The target, a fimbrial subunit from Pseudomonadota, poses two chemical problems at one site. Its exposed β-strand backbone needs hydrogen-bond partners, while the adjoining surface, rich in alanine, threonine and isoleucine, needs side chains that fit it. The starting design, a 76-residue minibinder, lays its fourth strand between two segments of the target and rests a helix alongside. All structures and binding changes described here are computed predictions, not measurements.

Target sequence: MIDQYRHLPAMLALLMAASPASSQTLSISGRVLPGTCALATPAITLDSVKADALNVGNNNLKTSNLNFTGCIGVTKALLSFDGTAAEGDALRWKNTATSEPAKGLSIVLLAGASGSTPLKKGDKDIPVIVTGATASYTLRAGYYLPSTSGINAGSVQTEITITATYQ

Starting binder: SRRELERETYNIGGLEVTAYLFEDTEDGEIKYRLEIYIKPKDSNIGIRIILKQQASRREDAERIRDMVLEEIRKQV

Here is the predicted structure of the unmutated complex.
């Protein structure tokens, strides 16, 4: 009785169905972009000053801070400044007051807590280093007098646009 | 193109603060732009500040606005 050892071929066919093991690599890629901060400043209200108390140059400098908060994924902020330059003086800002404007002076904006570096119309990409979740940028504002002749009392106003971008 | 989504004026100390939220579409991309106008309320002497920032989502721009307003309140 020869038929009893013929039942093994079906089991070997199951073993031949085993595929070679292979490994596959799933490639996952993307990009994380820098986040943002909340940029805030108080308004800068210049103190009233008597015309005879003004000196040639910078007067009555008032410190203000640009505060960056809630920074996530930001290492640097870039500041740009725009507005109306003083006539004949690209380093200063025009008095744009419309009601009884003061004459013979302009507005000055200075970088930092000290020094004489102007912040002027068209300044771009001024860096502020962000460490962790916050940063600060100090500036000063005041009156600029090119000459003591030609001063007239009156209103002083200007509009300064500050744009922040982040890296 | 630009669409005004929100405009609100706040009185904060001696300041008048107006916050605008815009939806800007540039080359098929939507950006949410925050513009905050800060001026002295009753002074003929002052520097008016315009702060410009943007976010990719409306909720982020709204949150940034609220953080900016709170920081201004702390400083006055």
């Amino acid at each position: 009785m020869i038929d009893q050892y013929r039942h093994l071929p079906a089991m070997l066919a199951l073993l031949m169905a085993a595929s070679p093991a292979s490994s596959q690599t799933l490639s996952i890629s993307g990009r994380v972009l820098p986040g943002t901060c909340a940029l805030a400043t108080p308004a800068i209200t210049l103190d009233s000053v008597k015309a005879d108390a003004l000196n040639v140059g910078n007067n009555n400098l008032k410190t203000s801070n640009l505060n960056f908060t809630g920074c996530i994924g930001v290492t640097k902020a870039l500041l740009s400044f725009d507005g109306t330059a003083a006539e004949g003086d690209a380093l200063r800002w025009k008095n744009t007051a419309t009601s009884e404007p003061a004459k013979g002076l302009s507005i000055v904006l200075l970088a930092g807590a000290s020094g004489s570096t102007p912040l002027k119309k068209g300044d771009k990409d001024i860096p502020v280093i962000v460490t962790g979740a916050t940063a600060s940028y100090t500036l000063r504002a005041g009156y600029y007098l090119p000459s003591t002749s030609g001063i007239n009392a009156g209103s002083v106003q200007t509009e300064i646009t500050i744009t922040a971008t982040y890296q | 193109s630009r669409r005004e989504l929100e405009r609100e004026t706040y009185n904060i100390g001696g300041l008048e603060v107006t916050a605008y939220l815009f939806e800007d579409t540039e080359d098929g991309e939507i950006k949410y732009r925050l513009e905050i106008y800060i001026k002295p309320k009753d002074s003929n002497i002052g520097i008016r500040i315009i702060l410009k920032q943007q976010a990719s989502r409306r909720e982020d721009a709204e949150r940034i606005r609220d953080m900016v307003l709170e920081e201004i309140r702390k400083q006055v």

Binder residues 46 to 52 pair with the target backbone from Val156 to Ala164, and the helix covers target Ala38 to Ala40. Every substitution is in the binder, and each mutant is compared with the baseline, the best design so far. Substitutions are carried forward only where stated.

## Gly46Gln + Lys52Ser

With Gly46Gln + Lys52Ser, the binder is expected to bind far less tightly. Both fourth-strand positions keep their backbone hydrogen bonds, but the short serine no longer reaches target Thr161. That loss may matter, as may the addition of a side chain at position 46; the two effects cannot be separated.

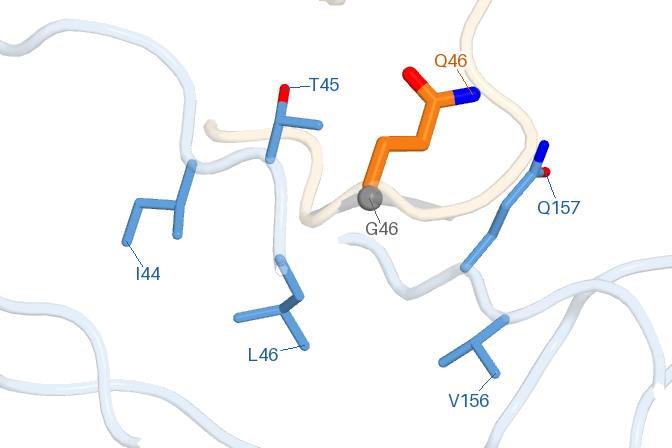
Gly46Gln, with the old side chain gray, the new one orange, and target Ile44, Thr45, Leu46, Val156 and Gln157 blue. Only one of the repeated predictions is pictured each time, with dashes for its possible hydrogen bonds; the text goes by what most predictions agree on, which may be fewer bonds.

## Arg48His + Gln53Gly

Arg48His + Gln53Gly is predicted to make binding much weaker. In the baseline strand, Arg48 forms a salt bridge with target Glu159, and Gln53 hydrogen-bonds to target Tyr166 and the Leu39 backbone. The mutant cannot be placed reliably, so its contacts are unknown, although glycine has no side chain to replace the glutamine amide.

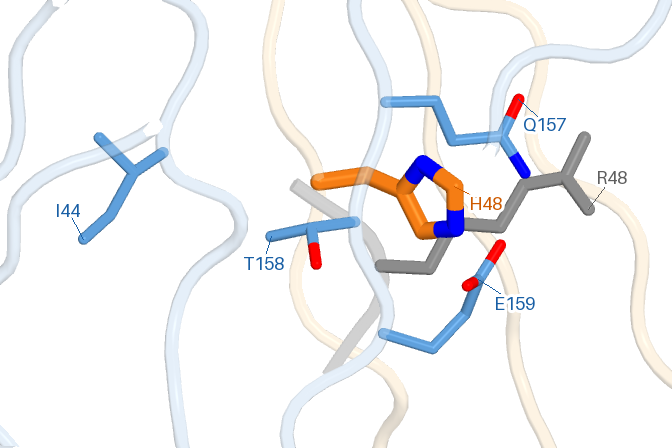
Arg48His beside target Gln157, Thr158 and Glu159.

## Arg33Ala + Ile50Val

The Arg33Ala + Ile50Val mutant has a predicted affinity similar to the baseline's. Position 33, on the third strand, makes no persistent target contact in either form. Val50 preserves the backbone pairing and the contact with target Thr161, and also touches Glu159, whose salt bridge to binder Arg48 disappears.

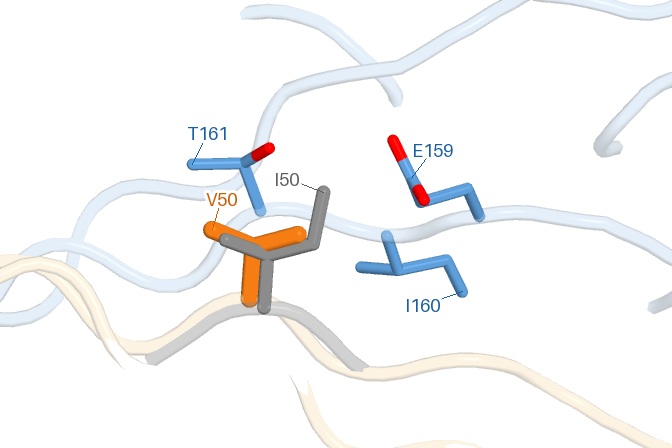
Ile50Val beside target Glu159, Ile160 and Thr161.

## Ile47Tyr

With Ile47Tyr, much looser binding is expected. Ile47 projects from the fourth strand into a largely nonpolar cluster of target Ile44, Ile107, Thr158 and Ile160. Tyrosine retains packing only with Ile44, loses the backbone bond to it, and hydrogen-bonds to the target Ala43 backbone instead. Binder Ile38 and Arg48 also lose contacts, suggesting that the ring is too large to fit without disturbing its surroundings.

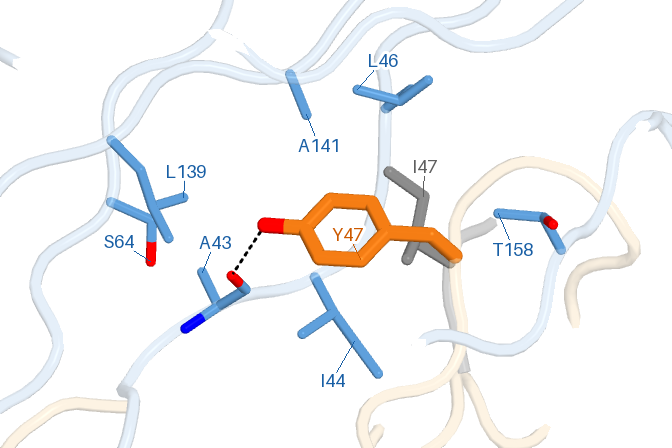
Ile47Tyr among target Ala43, Ile44, Leu46, Ala141 and Thr158.

## Lys52Arg + Ile64Trp

Lys52Arg + Ile64Trp greatly weakens modelled binding. Arginine conserves the charge and the packing against target Thr161 and Thr163, but the backbone bond to Ala164 is lost. On the helix, tryptophan gains a hydrogen bond to target Thr36 while giving up isoleucine's contact with Ala38. Either substitution could be responsible.

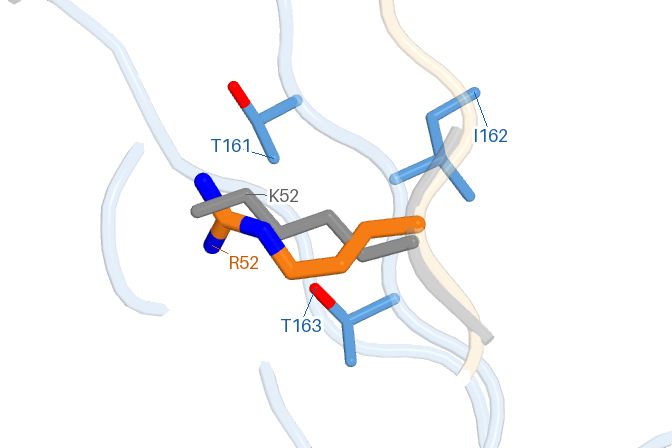
Lys52Arg beside target Thr161, Ile162 and Thr163.

## Ser43Tyr + Ile47Arg

For Ser43Tyr + Ile47Arg, computed affinity falls far below the baseline, and no dependable bound arrangement emerges. Ser43 lies in a loop with no lasting target contact, so the likelier cause is position 47, where arginine would bring a charge into the nonpolar cluster.

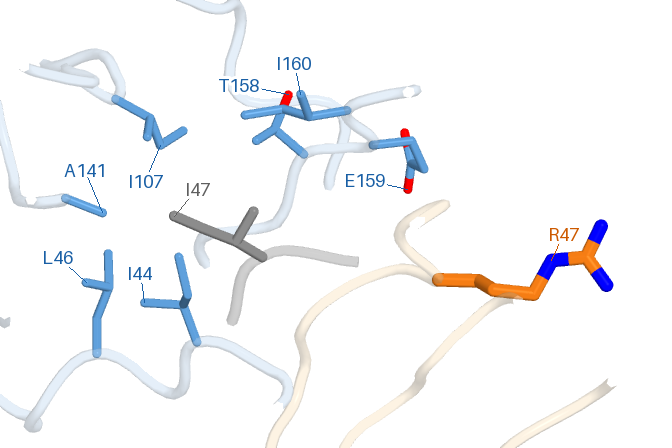
Ile47Arg, laid onto the earlier design's pose, among target Ile44, Ile107, Thr158 and Ile160.

## Lys52Gln + Gln75Asn

With Lys52Gln + Gln75Asn, the binder is expected to hold far less tightly. Gln52 adds a hydrogen bond to target Thr163 but, like arginine, loses the backbone bond to Ala164. Near the helix end, Gln75 grazes target Thr41, Pro42 and Asn67, whereas asparagine grazes only the last. New packing by binder Ile38, Pro40 and Ile47 evidently does not compensate.

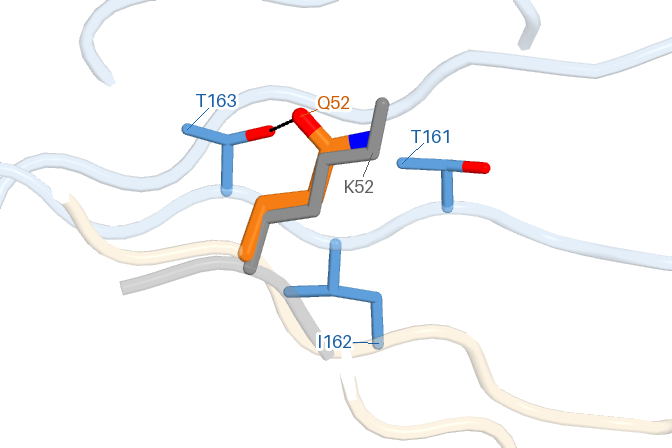
Lys52Gln beside target Thr161, Ile162 and Thr163.

## Lys52Tyr

Lys52Tyr makes predicted binding much weaker. Tyrosine still lies against target Thr163 but loses both the Thr161 contact and the backbone bond to Ala164. This single substitution shows that the position matters in itself, perhaps because lysine's slender chain spans both threonines while leaving the strand fully paired.

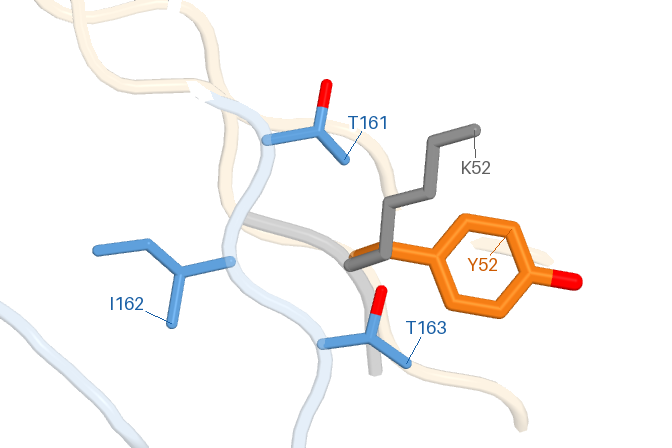
Lys52Tyr beside target Thr161, Ile162 and Thr163.

## Met67Leu + Gln75Met

The Met67Leu + Gln75Met mutant has higher predicted affinity and becomes the baseline. On the helix, Leu67 keeps the contact with target Ala38 and gives up Gly70. Where glutamine only skimmed the surface, Met75 settles against target Ala40, Thr41, Pro42 and Asn67, and binder Glu71 now reaches target Thr69. Coverage by the flexible, nonpolar methionine is a plausible explanation, though neither substitution is tested alone.

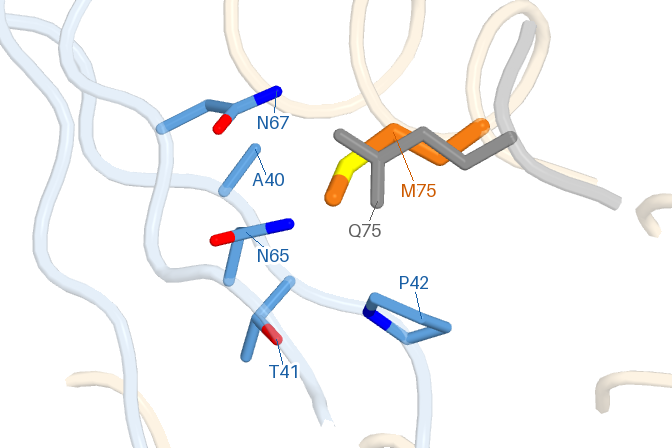
Gln75Met beside target Ala40, Thr41, Pro42, Asn65 and Asn67.

## Arg48Glu + Ile49Val

With Arg48Glu + Ile49Val, binding is expected to be far less tight. Position 48 keeps its backbone pairing, but it loses the hydrogen bond to target Gln157, and the salt bridge gives way to a negative charge close to Glu159. Val49 retains contact with target Thr41 and Ile162 and adds Ile44. Repulsion is the more obvious suspect, although binder Ile38 and Met75 also lose some packing.

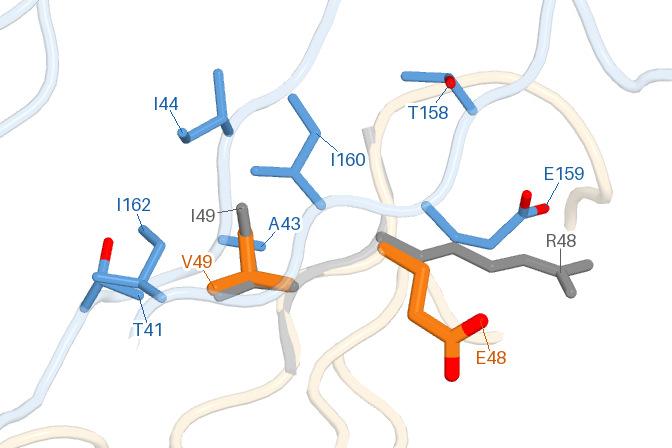
Arg48Glu + Ile49Val beside target Thr41, Ile44, Glu159 and Ile162.

## Ile38Val

Ile38Val makes modelled binding stronger and is carried forward. This third-strand residue rests on target Pro42 and Ala43 both before and after losing a methyl group, so the contacts do not explain the gain.

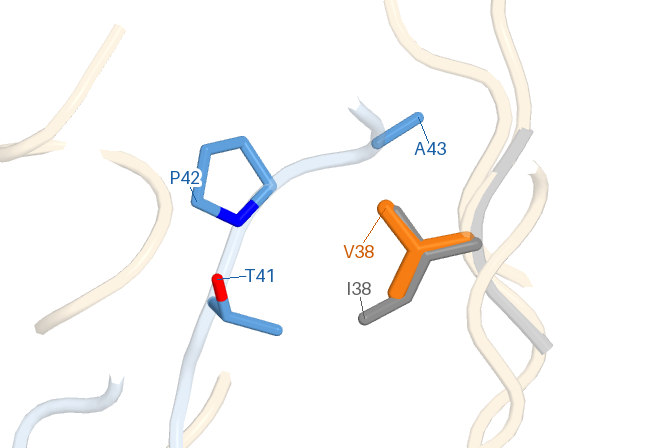
Ile38Val beside target Thr41, Pro42 and Ala43.

## Ile47Leu + Val68Ile

For Ile47Leu + Val68Ile, predicted affinity is lower than the baseline's. Leu47 keeps isoleucine's partners and adds target Leu46 and Ala141, while Ile68 on the helix covers target Ala38 to Ala40 as valine does. The contacts offer no clear cause, but they show that touching more residues need not mean fitting better.

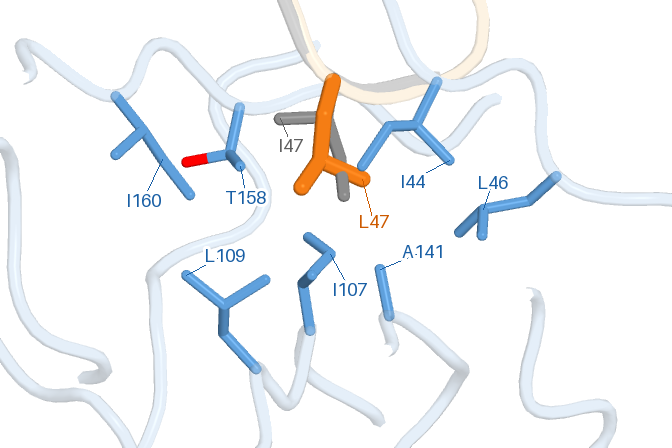
Ile47Leu among target Ile44, Leu46, Ile107, Ala141, Thr158 and Ile160.

## Ile45Gly + Met75Val

With Ile45Gly + Met75Val, the binder is expected to bind much less tightly. In the loop, glycine exchanges isoleucine's glancing contacts for backbone bonds to target Leu46 and Val156. Val75 reaches only Pro42 of the target patch that methionine covers, and binder Glu71 loses target Thr69. This fits a need for reach at position 75, though a more flexible loop could also carry a cost.

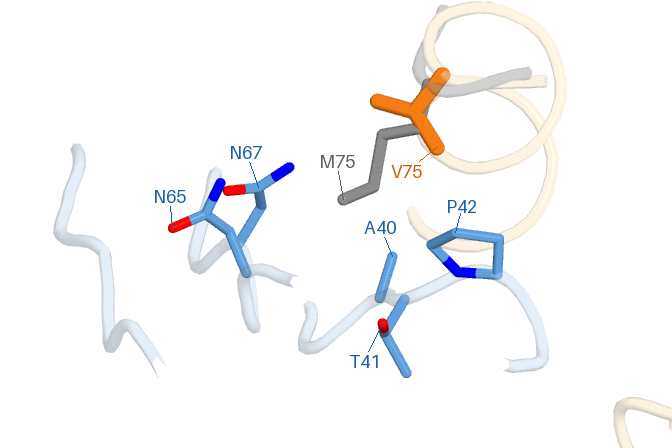
Met75Val beside target Ala40, Thr41, Pro42, Asn65 and Asn67.

## Asn44Ser

Asn44Ser leaves computed binding essentially unchanged. The loop asparagine only brushes target Val156 and Gln157. Serine gains a backbone hydrogen bond with Gln157 while binder Arg48 stops packing against that residue, and the two changes may cancel.

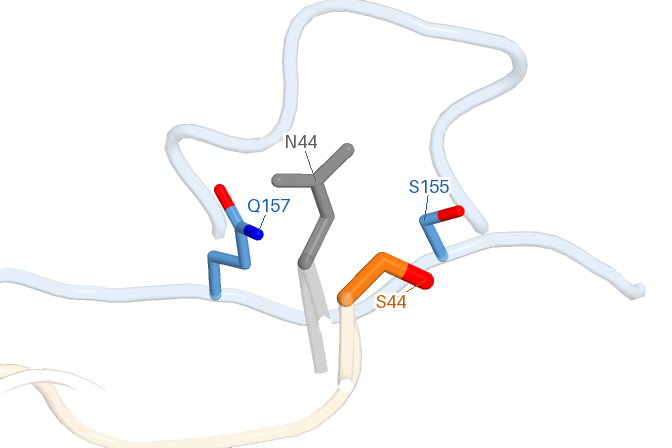
Asn44Ser beside target Ser155 and Gln157.

## Leu15Asn + Leu51Ile

The Leu15Asn + Leu51Ile mutant exceeds the baseline in predicted affinity and is retained. On the second strand, position 15 trades packing against target Pro42 for a hydrogen bond to the Ala43 backbone. On the fourth, Ile51 keeps target Leu39 and Ala40 and adds Thr41. Binder Gln53 also gains a bond to the target Cys37 backbone, and binder Ile72 meets target Ala40 and Thr41. This suggests closer seating, to which either substitution may contribute.

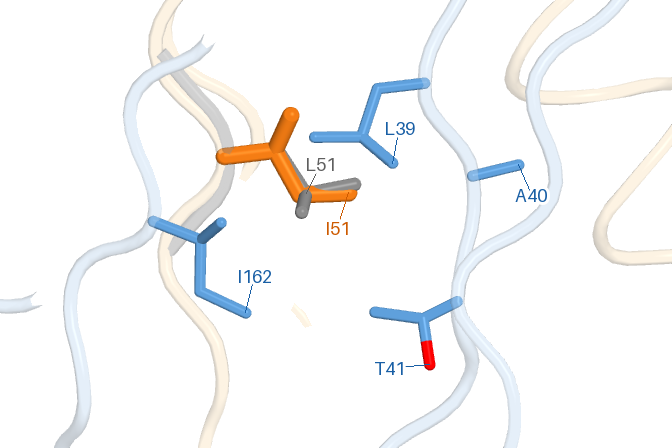
Leu51Ile beside target Leu39, Ala40, Thr41 and Ile162.

## What the target asks of a binder

The best design carries Leu15Asn + Ile38Val + Leu51Ile + Met67Leu + Gln75Met. Its interface is modelled with confidence, and it is predicted to bind far more tightly than the starting design.

Final binder: SRRELERETYNIGGNEVTAYLFEDTEDGEIKYRLEIYVKPKDSNIGIRIIIKQQASRREDAERIRDLVLEEIRKMV

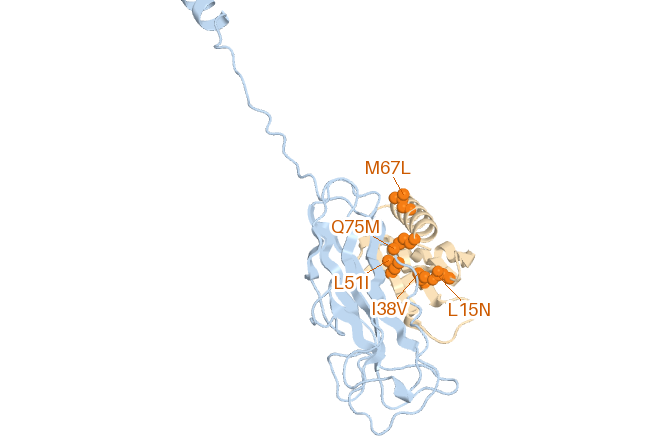
The final complex, with the target pale blue, the binder pale orange and the side chains that differ from the start as orange spheres.

The predictions favor a fully paired fourth strand, running from binder Gly46 to Lys52. Along it, they prefer isoleucine at 47 in the nonpolar cluster, arginine at 48 opposite target Gln157 and Glu159, and lysine at 52 across target Thr161 and Thr163. The Arg48 salt bridge itself appears dispensable, since the final interface lacks it. Binder Gln53 adds polar bonds at the strand's end, while positions 33, 44 and 50 tolerate the substitutions tried.

Around the strand, the favored design covers target Ala38 to Ala43 with nonpolar side chains, including binder Val38, Ile51, Leu67, Val68 and the long Met75, and offers the target backbone an amide at binder position 15. Of the retained substitutions, only Ile38Val has support on its own. The predictions argue most directly against tyrosine at 47 or 52. Paired substitutions also caution against a charge at 47, an acid at 48, other replacements for Lys52 and a short side chain at 75.